The binder covered a surface of bacterial flavodoxin made mostly of loops, with one helical edge. Acidic side chains lined much of this patch, alongside a serine-rich loop and two aromatic rings, a phenylalanine and a tyrosine. All structures and binding outcomes described here were computed, not measured.

Target sequence: MSKIGIYYGSTTGNTQEVAEEIAKKLNVDKSDLHDVAKANSDFSSYSTILFGSSTLGFGDLQDDWEDYIGKVKSADLSGKKVALFGCGDSSSYSDTFCDAVGKIYQTVKDKGCQLIGQVSTEGYTYDSSEALVNGQFVGLLIDNDNESDMTDERISNWVENLKKEI

Starting sequence of the 68-residue minibinder: RRLFRNKDGAIRFLEEVLDIGPESLEELEEVLRIIEKALRDPDSVTDEERERLKELYRRFRARRRAAR

Predicted structure:
């Protein structure tokens, strides 16, 4: 049985709410839902790891992620599946939309894990994003500030597709 | 590249700056000048003004974090 760990960094609660909804739909126990402000980097009990961050300001990682990312850089992700998610505001930060997700991608892409949960850019409005790689988003991008009416469907579809890759 | 995609984005950014609290009235006035220019004529905002706004925002945020 695949065991899933979810690690999120959230300042206003927006990304935490997304992480909790993902956990609910994947039947991930609360003990496997980790706030990166308090989390360690022992991923040994998980076959699949989800990393989520809001983007702050002009493309920056969420504050707790700024401290946590170094732990991920040092971790062994060999043989694991990794999926990414995050929240951004395409109107206030249109040229750095969800860049934090892209920054996490760059940290994990060469660590022996398999990236899963890539998403089509169809239906998104933004100018530029570091999360866009080879024509797809490297994870689930949520914009509750401008496109909140699409959030439930985006999460549901992503989770259903993710289940096929886990 | 536009600094803000629309008016709501510029207003949300300004609200965030005011919540963080700029270091001085002079720096707040500089932020407001750039935001007003971005709202009036988005294509007129220079790369220098764009980078200045980013620098001011990051400085405000760093000071807020240090004070906590």
């Amino acid at each position: 049985m695949s065991k899933i760990g979810i690690y999120y960094g959230s300042t206003t609660g927006n990304t935490q709410e997304v992480a909790e909804e993902i956990a609910k739909k994947l039947n991930v126990d609360k003990s496997d839902l980790h706030d990166v402000a308090k989390a360690n980097s022992d991923f040994s009990s998980y076959s699949t790891i989800l990393f989520g961050s809001s983007t702050l300001g002009f493309g920056d990682l969420q504050d707790d992620w700024e401290d946590y990312i170094g732990k991920v850089k040092s971790a062994d992700l060999s043989g694991k599946k990794v999926a990414l998610f995050g929240c951004g505001d395409s109107s206030s930060y249109s040229d750095t939309f969800c860049d934090a997700v892209g920054k996490i991608y760059q940290t994990v892409k060469d660590k022996g894990c398999q990236l899963i949960g890539q998403v089509s850019t169809e239906g998104y409005t933004y100018d530029s994003s570091e999360a866009l790689v080879n024509g797809q988003f490297v994870g689930l991008l949520i914009d509750n500030d401008n496109e909140s009416d699409m959030t439930d469907e985006r999460i549901s579809n992503w989770v259903e597709n993710l289940k096929k890759e886990i | 590249r536009r600094l803000f995609r629309n008016k709501d984005g510029a207003i949300r950014f300004l609200e965030e700056v005011l919540d963080i609290g700029p270091e001085s009235l002079e720096e707040l006035e500089e932020v407001l000048r750039i935001i007003e220019k971005a709202l009036r004529d988005p294509d007129s905002v220079t790369d220098e003004e764009r980078e200045r706004l980013k620098e001011l925002y990051r400085r405000f945020r760093a000071r807020r974090r240090a004070a906590r």

In the starting model, the binder's N-terminal loop lay along target S90 to S94 and reached target D127. Helix 1 met target D89, F58 and Y93, while helix 3 ran past target F58 toward D60 and D63. Each design added mutations to the incumbent, the best binder up to that point, and was compared with it.

## Design 1: F4S, R12V

The F4S, R12V variant was predicted to lose much of its affinity. Before the change, binder loop residue F4 rested against target S92, and R12 in helix 1 formed a salt bridge with target D89, a hydrogen bond to N146 and a contact with D145. Valine could supply neither the charge nor the reach. The variant had no reliable bound model, however, and the two mutations' effects could not be separated.

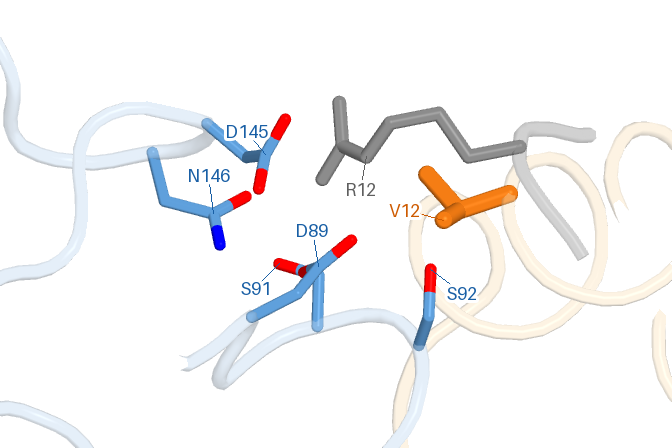
R12V overlaid on the incumbent's pose near target D89, D145 and N146, with the old side chain gray, the new one orange and target residues blue. The close-ups each come from a single predicted structure, whose polar contacts are dashed; a bond that most other predictions lack is treated as absent in the text.

## Design 2: R12L

Judged against the incumbent, R12L alone conferred greatly diminished predicted binding, with no dependable placement on the target. Leucine, like valine, offered only hydrocarbon to target D89, D145 and N146. This acidic, polar corner probably needed the arginine's charge and hydrogen bonding.

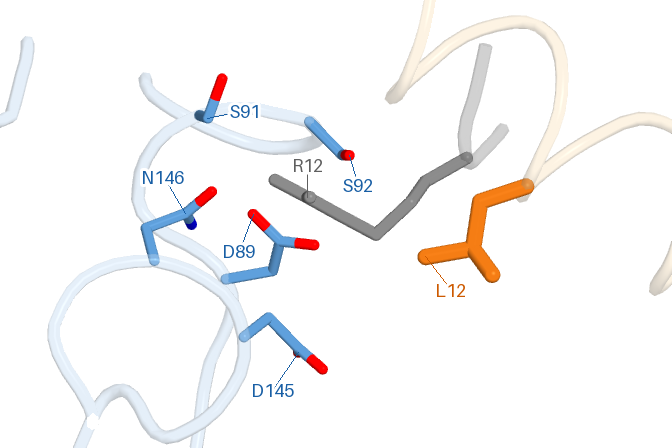
R12L beside target D89, D145 and N146.

## Design 3: R65I

Our calculations indicated that R65I was roughly neutral toward complex formation, and it was not retained. Binder R65, late in helix 3, leaned against target D63, and isoleucine did the same. A positive charge seemed dispensable for that contact.

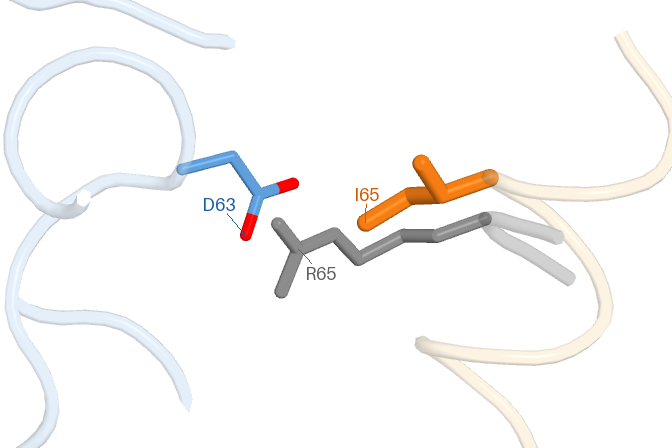
R65I next to target D63.

## Design 4: R1H, F13Y, R65Q

Together, R1H, F13Y and R65Q probably left the binder holding far less tightly, and the prediction settled on no clear complex. Binder R1 had hydrogen-bonded to the backbone of target D127, F13 in helix 1 had nestled against target F58 and Y93, and R65 had touched target D63. Histidine may have been too short, or tyrosine's hydroxyl awkward among the rings, but neither was tested alone.

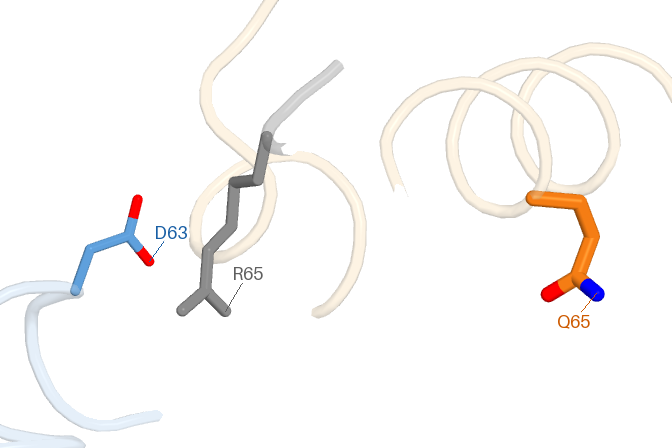
R65Q near target D63, superimposed on the incumbent's pose.

## Design 5: R5P, G9E, K54R

The combination of R5P, G9E and K54R worsened computed binding sharply and gave no trustworthy pose. Binder R5 had hydrogen-bonded to target S90, S91 and T125, including a backbone pairing with S91. The backbone of G9 in helix 1 had bonded to target S92, and K54 in helix 3 had lain against target F58. Proline removed both the arginine side chain and the backbone NH, while glutamate brought bulk and negative charge toward an acidic target. Either could have contributed.

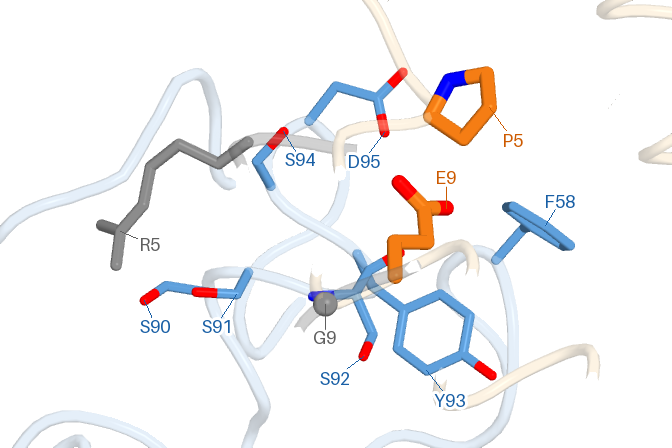
R5P and G9E overlaid on the incumbent's pose, with target F58 and S90 to D95.

## Design 6: R1K, R5S

The R1K, R5S variant was dropped, as it was predicted to bind worse. Its new contacts could not be assigned with confidence. Lysine preserved the charge near target D127, but serine was probably too short to span target S90, S91, S94 and T125 as binder R5 had. Each mutation's share remained unknown.

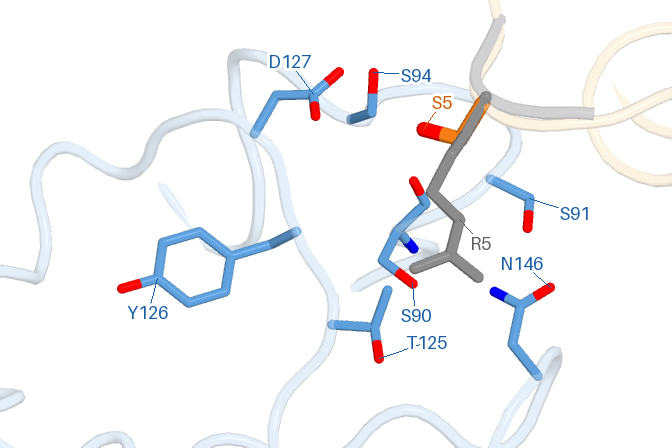
R5S set on the incumbent's pose among target S90, S91, S94 and T125.

## Design 7: F13T, R58F, R65Y

The F13T, R58F, R65Y variant was expected to lose a great deal of affinity, and no convincing complex emerged. Threonine removed the binder ring that had met target F58 and Y93. In helix 3, binder R58 had formed a salt bridge with target D60 and a hydrogen bond to the backbone of target F58, neither of which a phenylalanine side chain could make. Both losses were plausible causes, and tyrosine beside target D63 could not be ruled out.

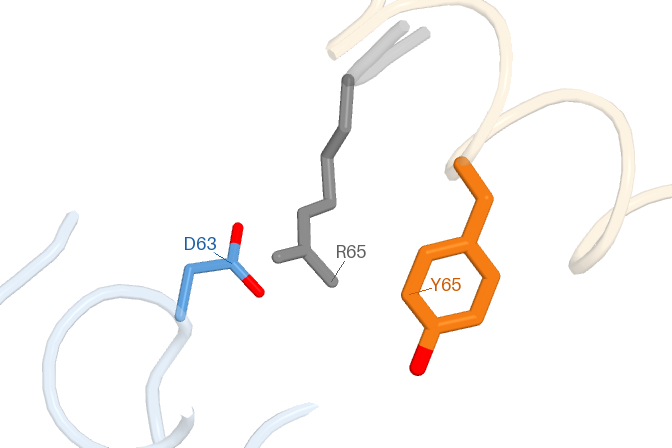
R65Y beside target D63, overlaid on the incumbent's pose.

## Design 8: P42I

Relative to the incumbent, P42I conferred improved predicted binding and was carried forward. Neither proline nor isoleucine at this binder loop position made a lasting contact with the target. Elsewhere, binder R2 gained a salt bridge with target D127, and binder R61 a hydrogen bond to the backbone of target L61. Removing the rigid proline may have let the binder settle differently, but local contacts did not explain the gain.

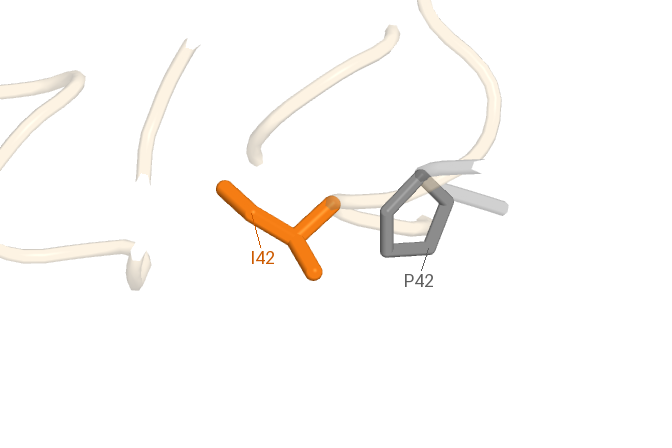
P42I, with no target residue near enough to be drawn.

## Design 9: F4N, R50M, R61F

Calculations indicated that F4N, R50M and R61F strongly disfavored complex formation, leaving the pose uncertain. In helix 3, binder R50 had paired with target D95, while R61 had bridged target D60 and D63 and rested on L56. Methionine and phenylalanine could not balance those carboxylates, which likely mattered. Asparagine also replaced the ring against target S92, so no single cause was established.

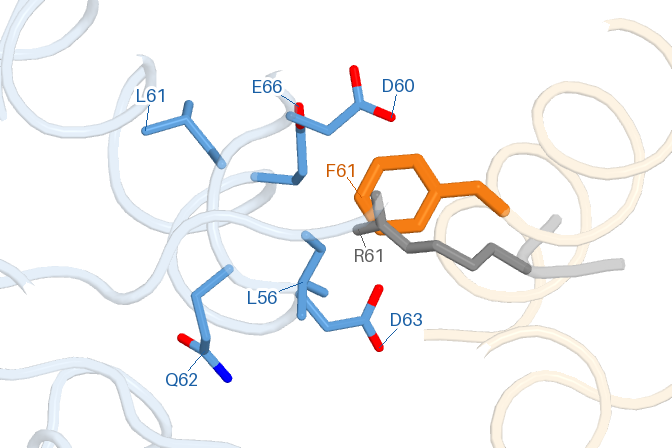
R61F among target L56, D60, L61, D63 and E66.

## Design 10: G9Y, K54L

By the prediction, G9Y and K54L left the binder attached much less tightly, with no well-defined placement. Binder G9 had brought its backbone close enough to bond with target S92, probably leaving no room for a tyrosine. Leucine could in principle have covered target F58 as the lysine's long stem had, but its own effect was not isolated.

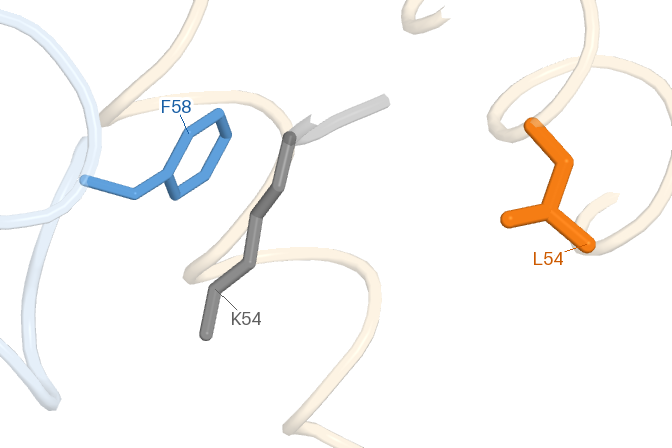
K54L near target F58, superimposed on the incumbent's pose.

## Design 11: K54Q, Y57V, R61L

Next came K54Q, Y57V and R61L, which greatly worsened modelled binding and yielded no reliable complex. All lay in helix 3. Binder K54 and Y57 had both contacted target F58, and the tyrosine had also lain against target G57 and hydrogen-bonded to its backbone. Valine presumably covered less of this loop, while leucine could not replace R61's salt bridges to target D60 and D63.

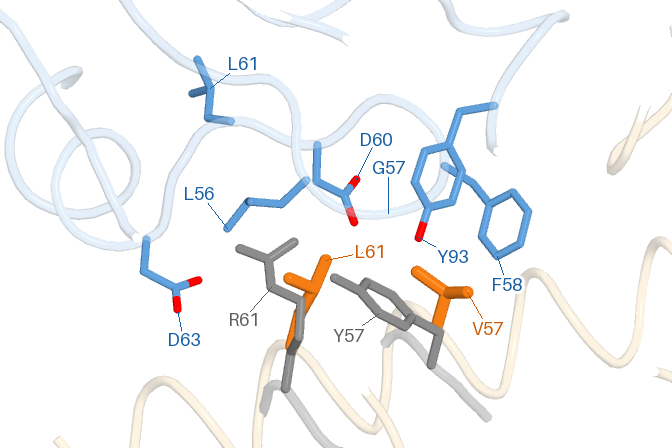
R61L and Y57V overlaid on the incumbent's pose, with target L56, G57, F58, D60 and D63.

## Design 12: L3F

The L3F variant was discarded, its predicted binding being far worse. In the binder's N-terminal loop, L3 had touched target F58. Phenylalanine kept that contact and reached target S92, and binder E16 gained packing against target Y93. However, the salt bridges from binder R2 to target D127 and from binder R50 to target D95 disappeared. The larger ring may have shifted the interface, adding packing at the expense of more useful charge pairs.

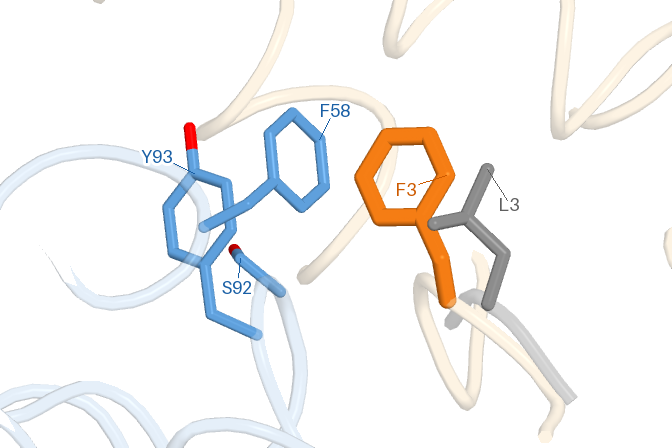
L3F with target F58, S92 and Y93.

## Design 13: K7P, G9A, R63Q

The K7P, G9A, R63Q variant was computed to lose much of its affinity and could not be placed with confidence. Binder K7 in helix 1 and R63 in helix 3 had no persistent target contacts, whereas G9 had bonded to target S92. Alanine might have crowded that approach, or proline might have altered the start of the helix.

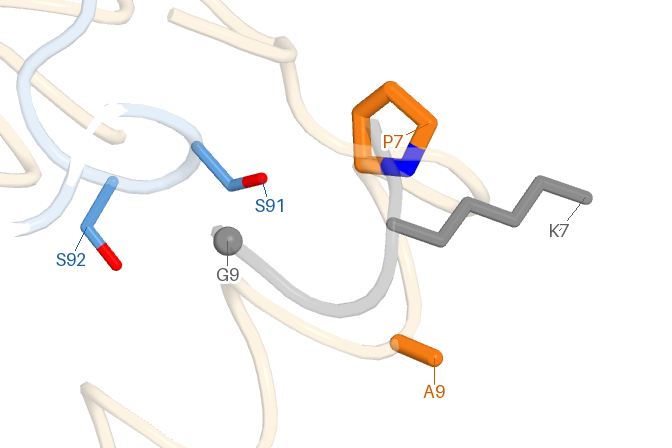
G9A and K7P set on the incumbent's pose near target S91 and S92.

## Design 14: G9A

Judged against the incumbent, G9A by itself conferred severely diminished predicted binding, again without a credible pose. One added methyl group was therefore enough for a loss like that of the previous design. Together with the glutamate and tyrosine variants, this suggested that helix 1 passed too close to target S92 to accept a side chain here.

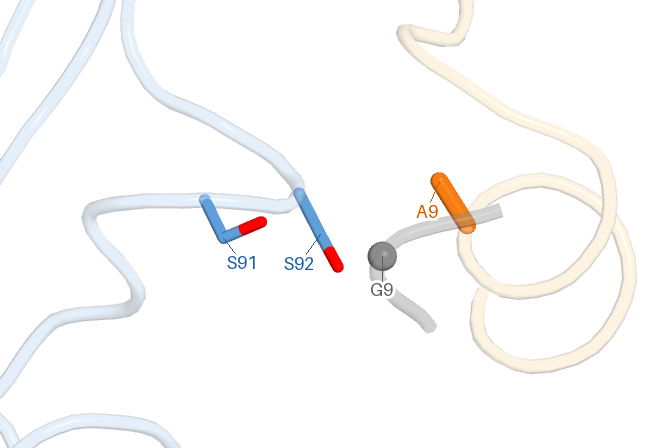
G9A beside target S91 and S92.

## Design 15: R5K, R65Q

In our calculations, R5K with R65Q strongly disfavored complex formation, and the new contacts were unresolved. Lysine kept the charge of binder R5 but lacked the flat, branched guanidinium suited to hydrogen bonding around target S90 and S91. In this incumbent, binder R65 also formed a salt bridge with target D67, which glutamine could not make. The earlier neutral R65I result pointed toward position 5, but it predated that salt bridge.

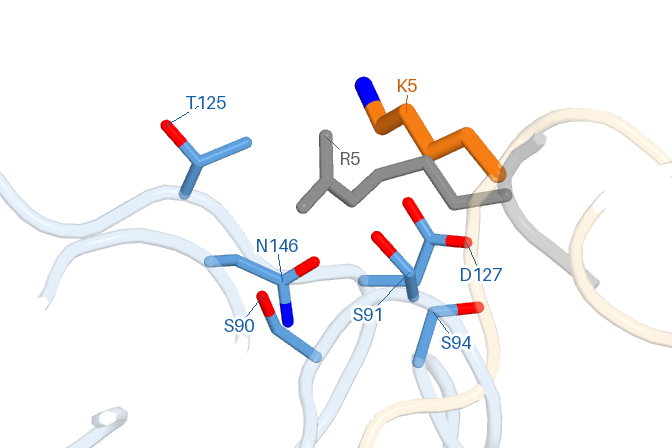
R5K overlaid on the incumbent's pose among target S90, S91, S94 and T125.

## Design 16: R2F, A66R

R2F and A66R probably left the binder gripping far less tightly, according to a prediction that gave no firm pose. Binder loop residue R2 had paired with target D127, so phenylalanine put an uncharged ring into acidic surroundings. That seemed the likelier cause, since A66 in helix 3 had made no stable target contact, but the two were not separated.

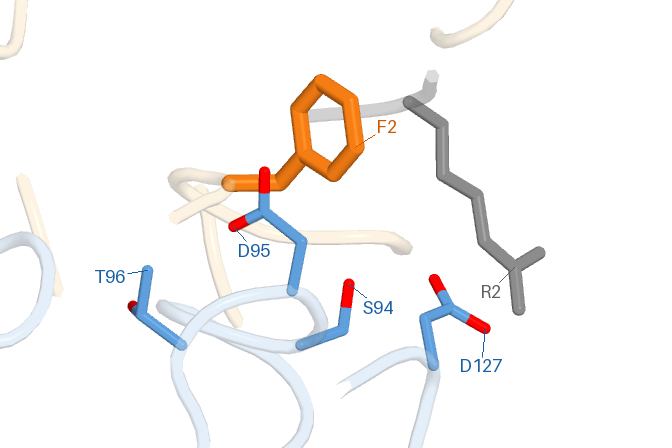
R2F superimposed on the incumbent's pose near target S94, D95, T96 and D127.

## Design 17: F13M, K54R, R65L

Then came F13M, K54R and R65L, which worsened expected binding substantially and left the bound arrangement unclear. Flexible methionine may have fitted target F58 and Y93 less well than the ring of binder F13. Arginine also changed the side chain lying against target F58, and leucine could not pair with target D67, so the cause stayed ambiguous.

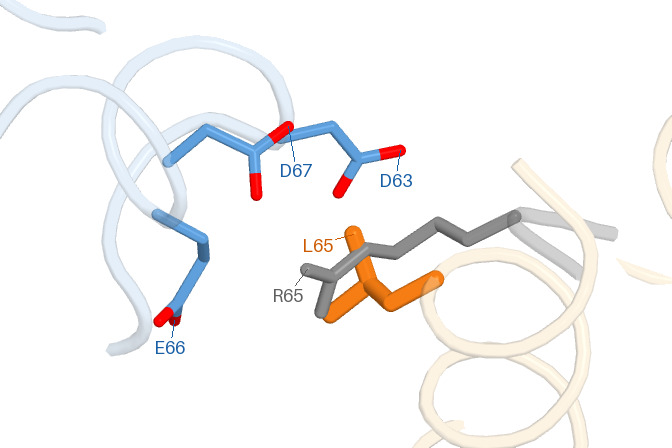
R65L with target D63, E66 and D67.

## Design 18: N6D, E36R, E49D

The N6D, E36R, E49D variant was a keeper: it was predicted to bind better, and all three mutations joined P42I. Aspartate preserved the hydrogen bond from binder loop position 6 to target S91. Positions 36 in helix 2 and 49 in helix 3 had no sustained target contact before or after. Binder R2 lost its salt bridge with target D127, but its backbone gained hydrogen bonds to target D95 and D127, and binder L3 now touched target Y93. The N-terminal loop appeared better seated, although no one mutation could be credited.

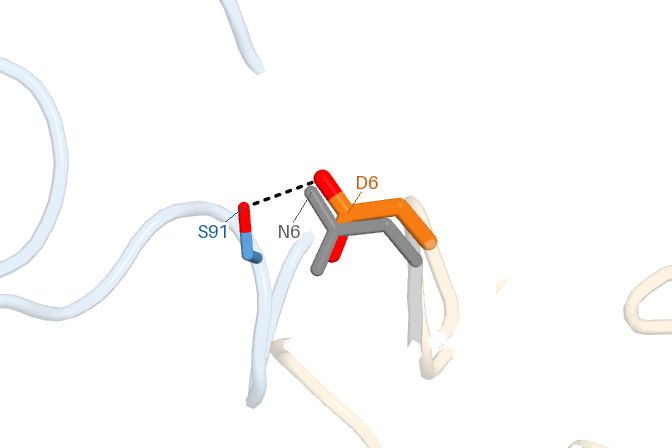
N6D next to target S91.

## Design 19: L25E, D47P

The L25E, D47P variant was predicted to gain affinity and became the incumbent. Neither position 25 in helix 2 nor position 47 in helix 3 engaged the target consistently in either design, yet the backbones of binder R2 and L3 gained hydrogen bonds to target S94. Proline often suits the first turn of a helix, and glutamate an exposed surface, so an indirect effect through the fold was possible. The mutated sites offered no direct explanation.

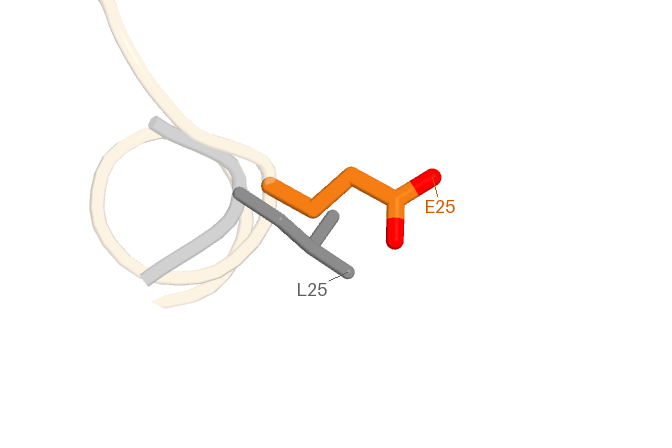
L25E, with no target residue within drawing distance.

## The resulting binder

Design 19 was the best overall. It carried N6D, L25E, E36R, P42I, D47P and E49D, had a confidently modelled interface, and was predicted to bind far better than the starting design.

Final sequence: RRLFRDKDGAIRFLEEVLDIGPESEEELEEVLRIIRKALRDIDSVTPEDRERLKELYRRFRARRRAAR

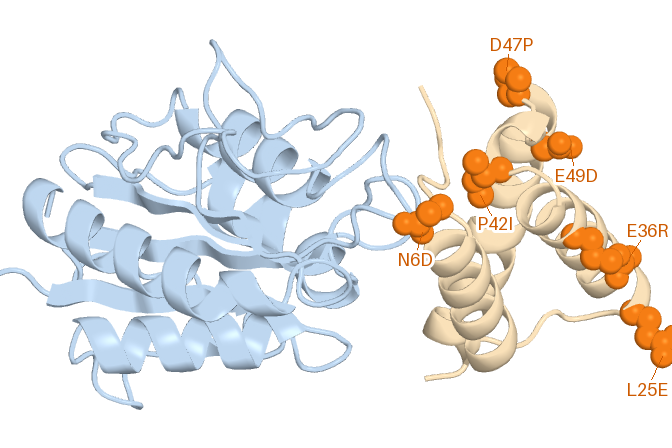
The whole final complex, with the target pale blue, the binder pale orange and side chains that differ from the start shown as orange spheres.

## What the predictions favored

The predictions favored a binder whose N-terminal backbone ran closely along target S90 to D95, with arginine at position 5 to supply hydrogen bonds and glycine at 9 to allow the approach. Around target F58 and Y93, the preferred design kept leucine at 3, aromatic rings at 13 and 57, and the long stem of K54. Its arginines met the target's acids: binder R12 at D89, R50 at D95, R58 at D60, and R61 at D60, D63 and E66.

Single mutations gave the clearest things to avoid: a side chain at binder position 9, a hydrophobic replacement for R12, and a bulkier ring at 3. Support for the other interface positions came from combined mutations and was less certain, while position 65 tolerated isoleucine in the starting design. Every predicted gain left the central side chains intact, came from mutations mostly outside the interface, and coincided with new contacts from the binder's N-terminal loop.